Student: The target is an SCP2 domain-containing protein from Bacillaceae: MRERIDRFASEIQNKKHVLLLVNKLELCLKIEAESGTFYLSFKDGRVDFHETCMHAGYTASISGKDALLEQLFDGDLKLRQGVNMNHISTDCPFRSQLVLESLFYLARPLPV

The starting minibinder is: MQRVIDLGLEAKDQHRAGDGRRAIEILAEAHREIKYLAAHASPGDTAGRRELAQHRDTVLVLMRNYSLLIWEAENN

The predicted pose of the binder on its target:
């Protein structure tokens, strides 16, 4: 689980084509998995990965089983579909869910 | 490629100004530019083709997101 989240954060930081989406996102996301709790902070066009609760807390959360969250971060599961099928639970606003879904897709591992 | 980047920034500006339909039109133009560049790319330019595919993916998800936000506003 940790490895997927770290890869996602790295890809978002390293891909200039994603900047249009990341620059407007301000979100402190809590990720509740079976294996642990993880945090992603989106601010000022940056994404930072943390494994401990941030000082200011979190803004919204996503929850699910490890396998489903791993598929989400790999871009193999669309966030909106996972939410609609009750595979992923979230309190993110609709606008944030659309941006996050796009980011998961754009950060997916691509064949060379 | 600079034209694709410029169009993406212009579309973002139009969306912020509240003209989501105009933003989608601009993104459609960016998508056409990407297709033109891909059709004229050298077969051996693997890095260039990957960059074009990445920008195409960004343009397409932005078009989808802006369309869904317009639909939500009109139906909710």
């Amino acid at each position: 689980m940790r490895e997927r989240i770290d890869r996602f954060a790295s890809e978002i930081q390293n891909k200039k084509h994603v900047l249009l989406l990341v620059n407007k996102l301000e979100l402190c996301l809590k990720i509740e998995a079976e294996s642990g709790t993880f945090y992603l902070s989106f601010k000022d066009g940056r994404v930072d990965f943390h494994e401990t609760c941030m000082h200011a807390g979190y803004t919204a959360s996503i929850s699910g089983k490890d396998a489903l969250l791993e598929q989400l971060f790999d871009g193999d599961l669309k966030l909106r579909q996972g939410v609609n099928m009750n595979h992923i639970s979230t309190d993110c606003p609709f606008r944030s869910q659309l941006v996050l879904e796009s980011l998961f897709y754009l950060a997916r591992p691509l064949p060379v | 490629m600079q034209r694709v980047i410029d169009l993406g920034l212009e579309a973002k500006d139009q969306h912020r100004a509240g003209d989501g339909r105009r933003a989608i039109e601009i993104l459609a133009e960016a998508h056409r530019e990407i297709k033109y560049l891909a059709a004229h790319a050298s077969p051996g330019d693997t890095a260039g083709r990957r960059e074009l595919a990445q920008h195409r993916d960004t343009v397409l998800v932005l078009m989808r997101n802006y369309s869904l936000l317009i639909w939500e506003a009109e139906n909710n």

Tutor: All the structures and binding changes here are computed predictions, not measurements.

Student: Does the Asn65Leu mutant improve binding to the target?

Tutor: No, it is a predicted regression. On the binder's third helix, Asn65 rests against target Leu98 and hydrogen-bonds to that residue's backbone and to target Ser102. A leucine side chain cannot make those bonds, which may matter in this design, but the mutant's placement is too uncertain to tell. Asn65 stays.

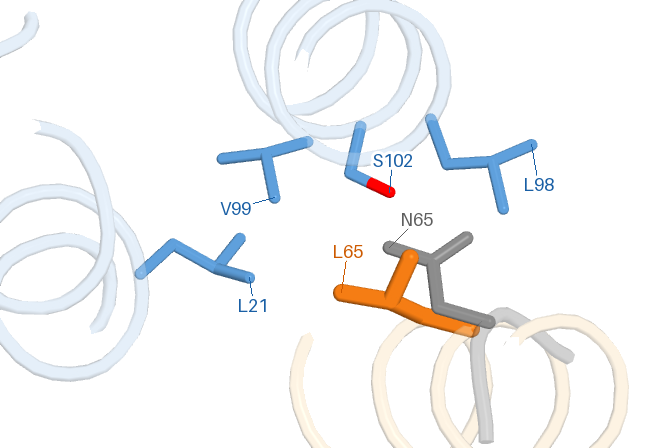
Asn65Leu, with the old side chain gray, the new one orange, and target Leu21, Leu98, Val99 and Ser102 blue. These views use one predicted model apiece and draw its polar contacts as dashes; a bond that most other predictions lack is treated as absent in the text.

Student: Verdict on His55Asn?

Tutor: Neutral, by prediction. His55, on the binder's third helix, lies against target His17, which the smaller asparagine only grazes. That looser contact seems tolerable, but it brings no gain, so the working design keeps histidine.

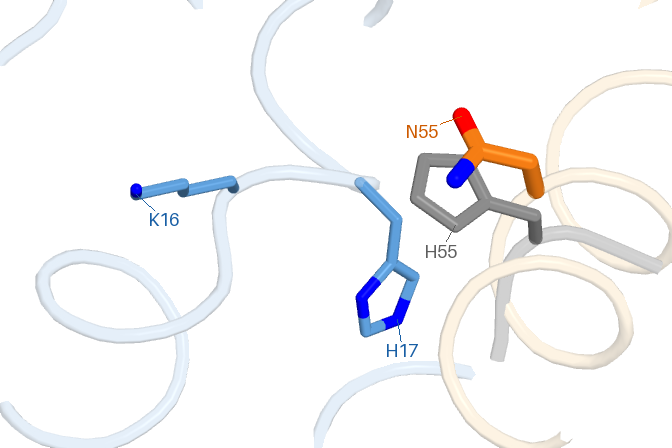
His55Asn beside target Lys16 and His17.

Student: Tell me whether Glu72Met affects binding.

Tutor: It seems to: predicted binding weakens sharply. Glu72, late in the binder's third helix, leans on target Phe94. Methionine might look a natural partner for an aromatic ring, yet the mutant cannot be placed reliably, so no contacts explain the loss. The edit is dropped.

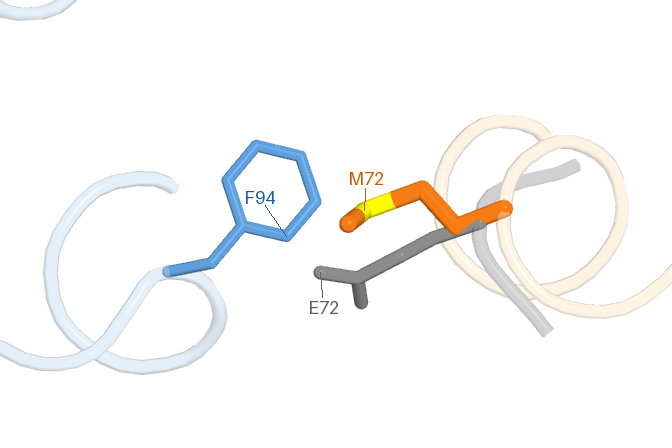
Glu72Met laid onto the earlier design's pose, with target Phe94.

Student: Would Leu69Gln be a stronger or a weaker candidate?

Tutor: Neither; it is predicted to be equivalent. Leu69, on the binder's third helix, nestles against target Phe94, Arg95 and Leu98. With the polar glutamine, the binder sits differently and this position has no lasting contact. The new arrangement may compensate, so the tie does not show that leucine is idle. Leu69 remains.

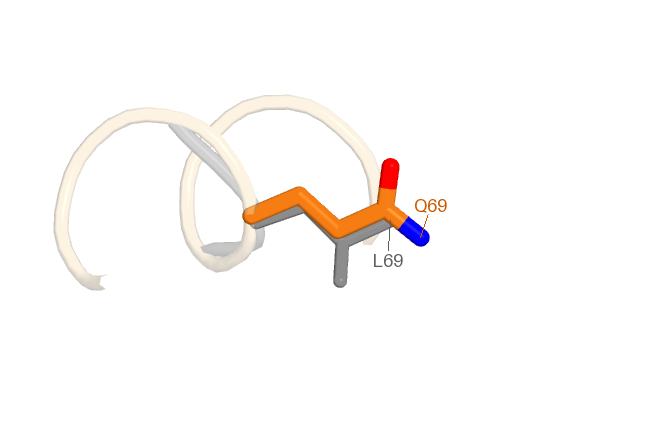
Leu69Gln, with the old binder laid onto the new pose.

Student: Is Gly20Asn an improvement?

Tutor: Yes, a predicted improvement, and it joins the working design. The position is on the binder's second helix, where neither residue keeps contact with the target. Elsewhere, binder Arg16 now rests against target Lys24, and binder Asp57 no longer lies against target Tyr105. Replacing a flexible glycine might alter the backbone's preferences, but the contacts give no direct explanation.

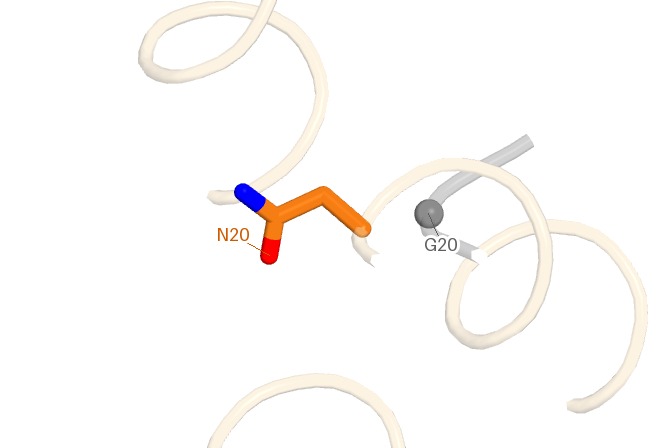
Gly20Asn, with no target residue near enough to draw.

Student: What is the verdict on His15Ser?

Tutor: Beneficial in the predictions, so it is carried forward. His15, on the binder's first helix, hydrogen-bonds to target Arg95. Serine keeps such a bond and adds one involving the backbone, perhaps because its small size lets the arginine come closer. Binder Leu9 also gains contact with target Asn23, while binder Arg16 leaves the similarly charged target Lys24.

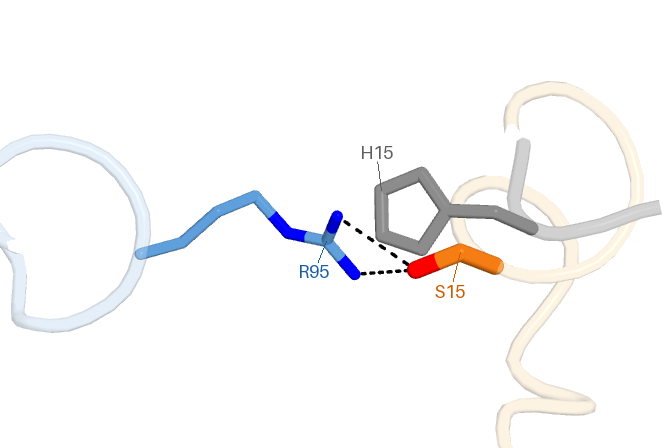
His15Ser beside target Arg95.

Student: Does Asn65Ile affect how the binder binds?

Tutor: It seems to: modelled binding weakens. Isoleucine presses against target Leu98 and Val99 but gives up asparagine's hydrogen bonds to the target's Leu98 backbone and Ser102. Binder Val61 gains contact with target Leu21, while binder Leu68 loses target Phe94. The new hydrophobic contacts apparently fall short of repaying those losses here, and Asn65 stays.

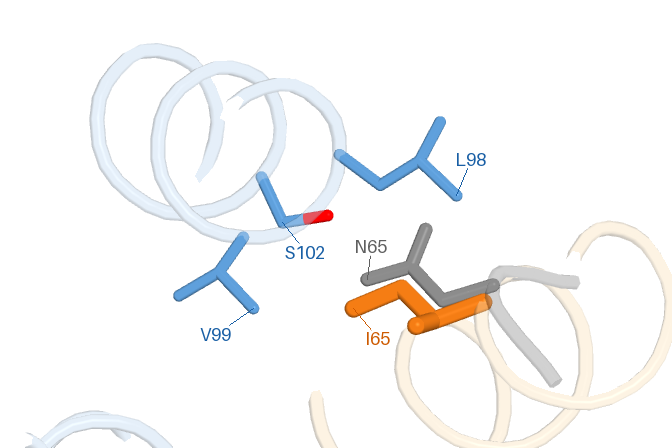
Asn65Ile with target Leu98, Val99 and Ser102.

Student: Would Gln54His make a stronger or a weaker candidate?

Tutor: Much weaker, the prediction suggests. Gln54, on the binder's third helix, sits against target His17, and so does the histidine replacing it. A rigid ring may suit that spot less well than a flexible amide, but the contacts do not account for so large a drop. Glutamine is retained.

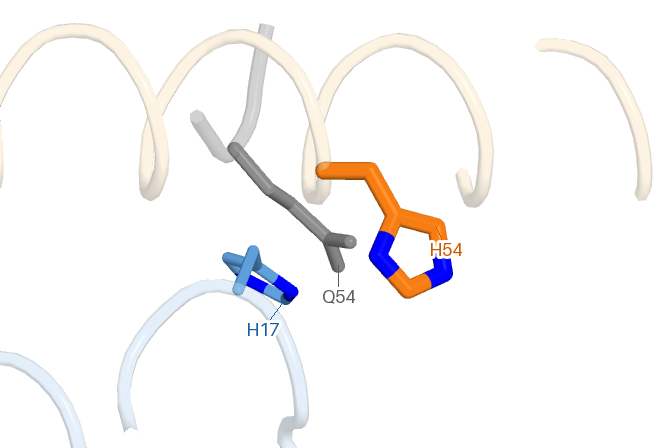
Gln54His beside target His17.

Student: Does Asn65Asp represent an improvement?

Tutor: No, a large predicted regression, and it is set aside. Aspartate has nearly asparagine's shape, but it is charged and its side chain cannot donate a hydrogen bond. It leaves target Leu98 and Ser102 for target Leu20 and Lys24, forming a salt bridge with the lysine. Binder Asp13 loses its own bridge to that lysine, and binder Lys12 loses its hydrogen bonds to the target backbone at Leu20 and Leu21. Although binder Arg64 gains a bond to target Ser102, the new charge seems to pull the interface out of register.

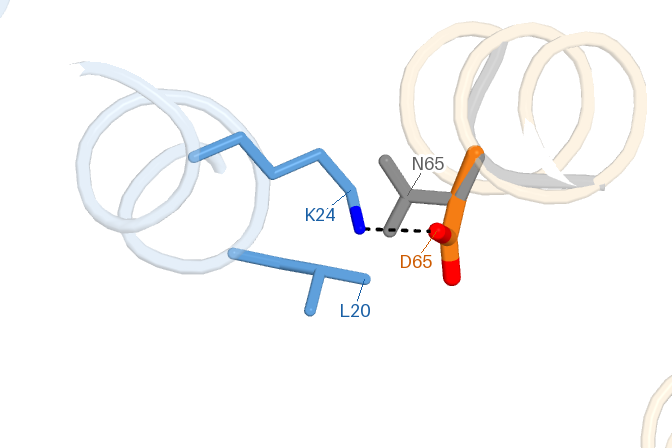
Asn65Asp with target Leu20 and Lys24, the old binder laid onto the new pose.

Student: Verdict on Ser15Asp?

Tutor: Detrimental, as modelled. Aspartate trades serine's hydrogen bonds with target Arg95, including the backbone one, for a salt bridge to the same residue. Opposite charges attract, but serine's close hydrogen-bonding geometry may be worth more here. The working design keeps Ser15.

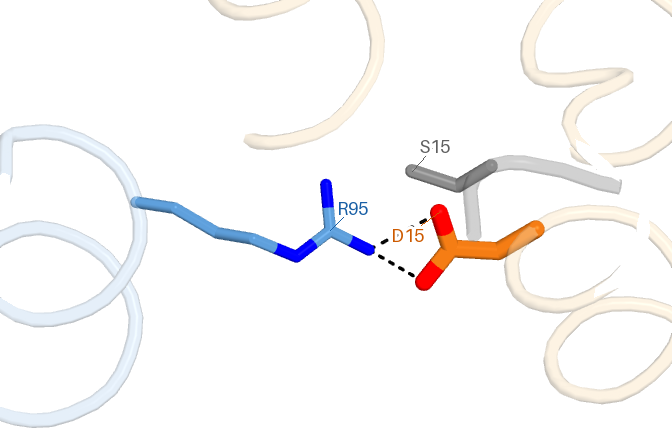
Ser15Asp beside target Arg95.

Student: Tell me whether Leu69Met changes binding.

Tutor: It appears to: computed binding weakens. Methionine is hydrophobic too, yet it holds none of leucine's contacts with target Phe94, Arg95 and Leu98. The backbone hydrogen bond between binder Ser15 and target Arg95 also goes, as does binder Leu68's contact with target Phe94. Leucine's branched shape may help seat this whole region, and it stays.

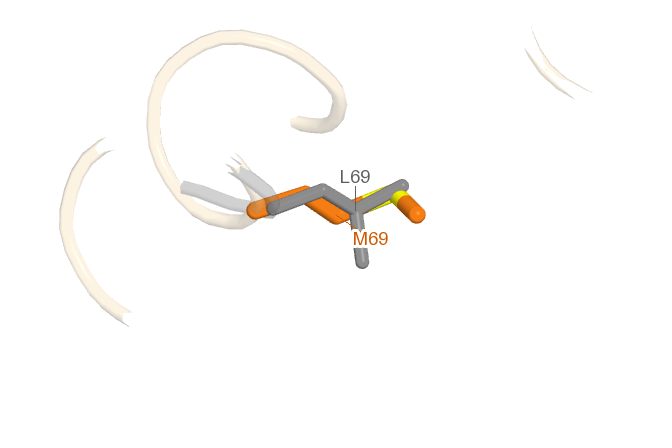
Leu69Met, with the old binder laid onto the new pose.

Student: Is Ser15Ala a stronger or a weaker candidate?

Tutor: Far weaker, by prediction. Alanine lacks serine's hydroxyl, and the hydrogen bonds to target Arg95 disappear with no stable contact in their place. Small size alone therefore seems insufficient to explain serine's advantage; the polar group probably matters. Serine is kept.

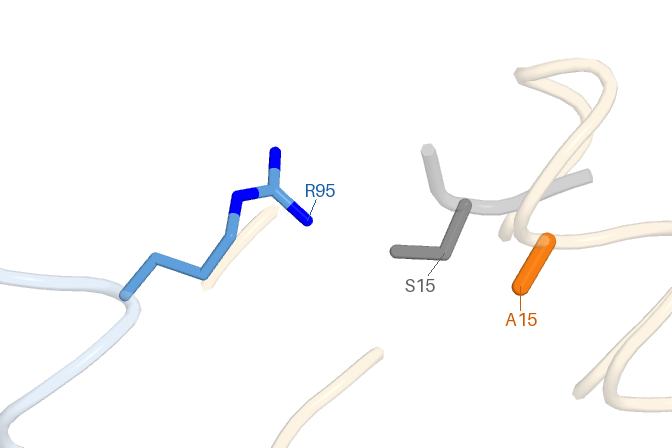
Ser15Ala beside target Arg95.

Student: Does Leu69Gly improve binding?

Tutor: No, a severe regression is predicted. Glycine removes the side chain that meets target Phe94, Arg95 and Leu98, and it tends to destabilize helices. Either effect could contribute, though the mutant has no dependable pose in which to check. Leu69 remains.

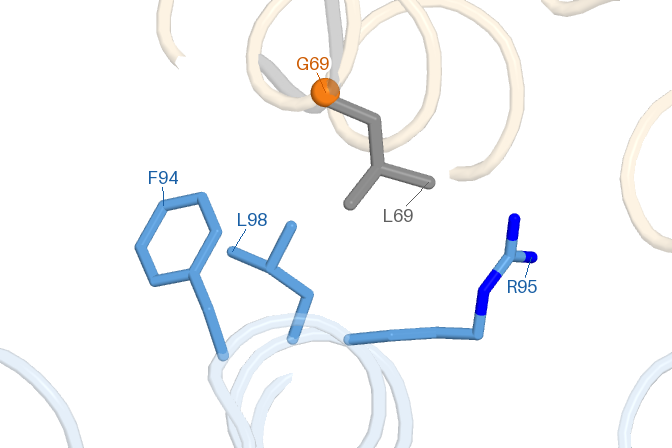
Leu69Gly laid onto the earlier design's pose, with target Phe94, Arg95 and Leu98.

Student: And the verdict on Gly8Ile?

Tutor: Beneficial, as computed. Gly8, on the binder's first helix, hardly reaches target Leu20, whereas isoleucine settles against it. Binder Thr58 gives up its own contact with that leucine, and binder Arg16 returns to target Lys24. The gain plausibly comes from covering a hydrophobic side chain, perhaps helped by a steadier helix. Ile8 joins Asn20 and Ser15 in the working design.

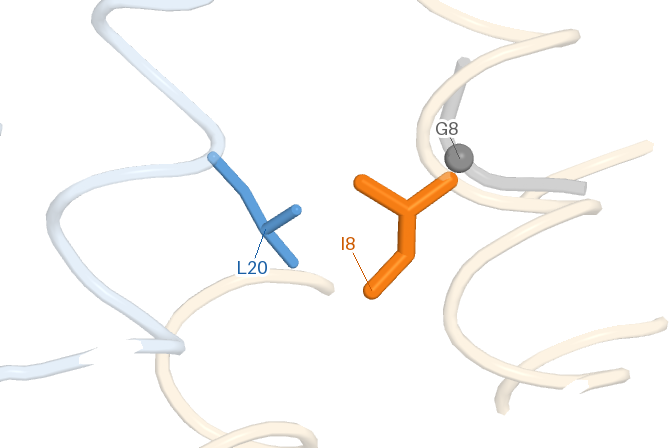
Gly8Ile beside target Leu20.

Student: Tell me whether Asn65Leu affects binding in this working design.

Tutor: It doesn't appear to; predicted binding is about the same. Leucine exchanges asparagine's hydrogen bonds for hydrophobic contact with target Leu98 and Val99. Binder Thr58 loses touch with target Leu21, and binder Leu68 with target Phe94. Since the same edit fares worse in the starting design, its cost seems to depend on the rest of the binder. With nothing gained, Asn65 stays.

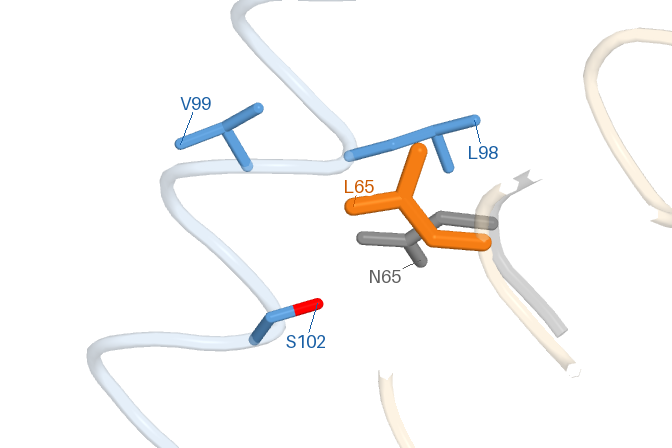
Asn65Leu with target Leu98, Val99 and Ser102.

Student: Would His55Ser be a stronger or a weaker candidate?

Tutor: Weaker, according to the prediction, so histidine is retained. Serine only brushes target His17, where histidine lies against it, and binder Leu9 loses contact with target Asn23. Asparagine loosens the same His17 contact without a penalty in the starting design, so that alone is an unlikely cause. The distant loss or the changed background may contribute.

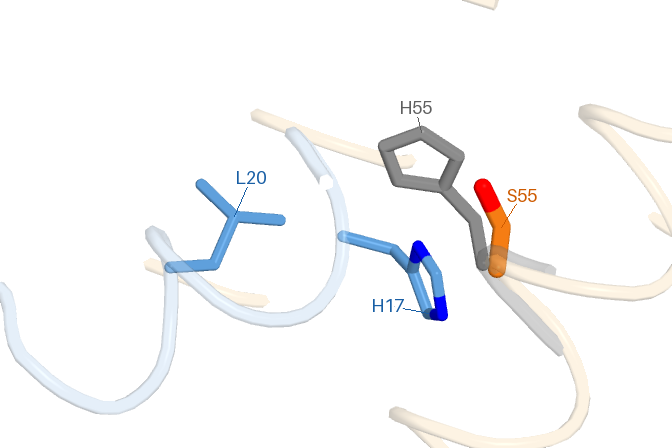
His55Ser with target His17 and Leu20.

Student: Which design comes out best overall?

Tutor: The one carrying Gly8Ile, His15Ser and Gly20Asn. It is predicted to bind far better than the start, and its interface is modelled with confidence.

Its sequence is: MQRVIDLILEAKDQSRAGDNRRAIEILAEAHREIKYLAAHASPGDTAGRRELAQHRDTVLVLMRNYSLLIWEAENN

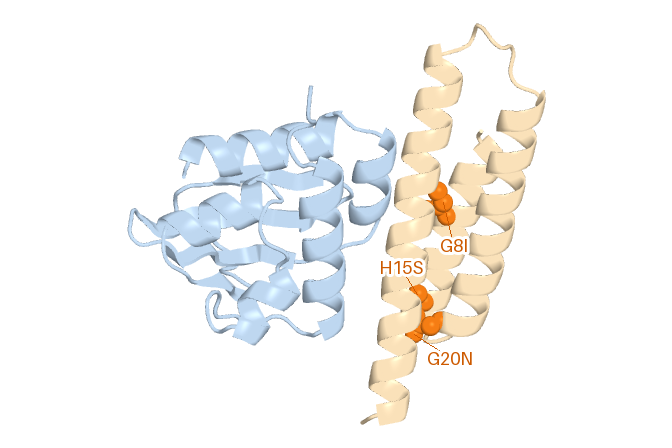
The whole final complex, with the target pale blue, the binder pale orange, and side chains that differ from the start as orange spheres.

Student: What does this target want from a binder?

Tutor: The predictions favor hydrophobic side chains on the binder's first and third helices. Binder Ile8 and Leu9 cover target Leu20, binder Val61 meets target Ser102, Tyr105 and Leu106, and binder Leu68 and Leu69 cover target Phe94 and Leu98.

Polar contacts complete the modelled interface. A small hydroxyl side chain at binder position 15 suits target Arg95, and a neutral amide at 65 suits the target's Leu98 backbone and Ser102, although leucine matches it in the final background. Binder Lys12 and Thr58 hydrogen-bond to the target backbone, while binder Asp13 and Arg64 form salt bridges with target Lys24 and Glu101, respectively; no edit probes those positions directly. The predictions also favor keeping binder Gln54 and His55 against target His17, binder Glu72 against target Phe94, and asparagine over glycine at binder position 20, away from the interface.

In the binder, they argue most strongly against histidine at 54, aspartate at 65, alanine at 15, glycine at 69 and methionine at 72, and less strongly against aspartate at 15, serine at 55, isoleucine at 65 and methionine at 69. Added charge or hydrophobicity is no guarantee of a gain: the predictions favor side chains whose shape and hydrogen bonding fit the particular spot.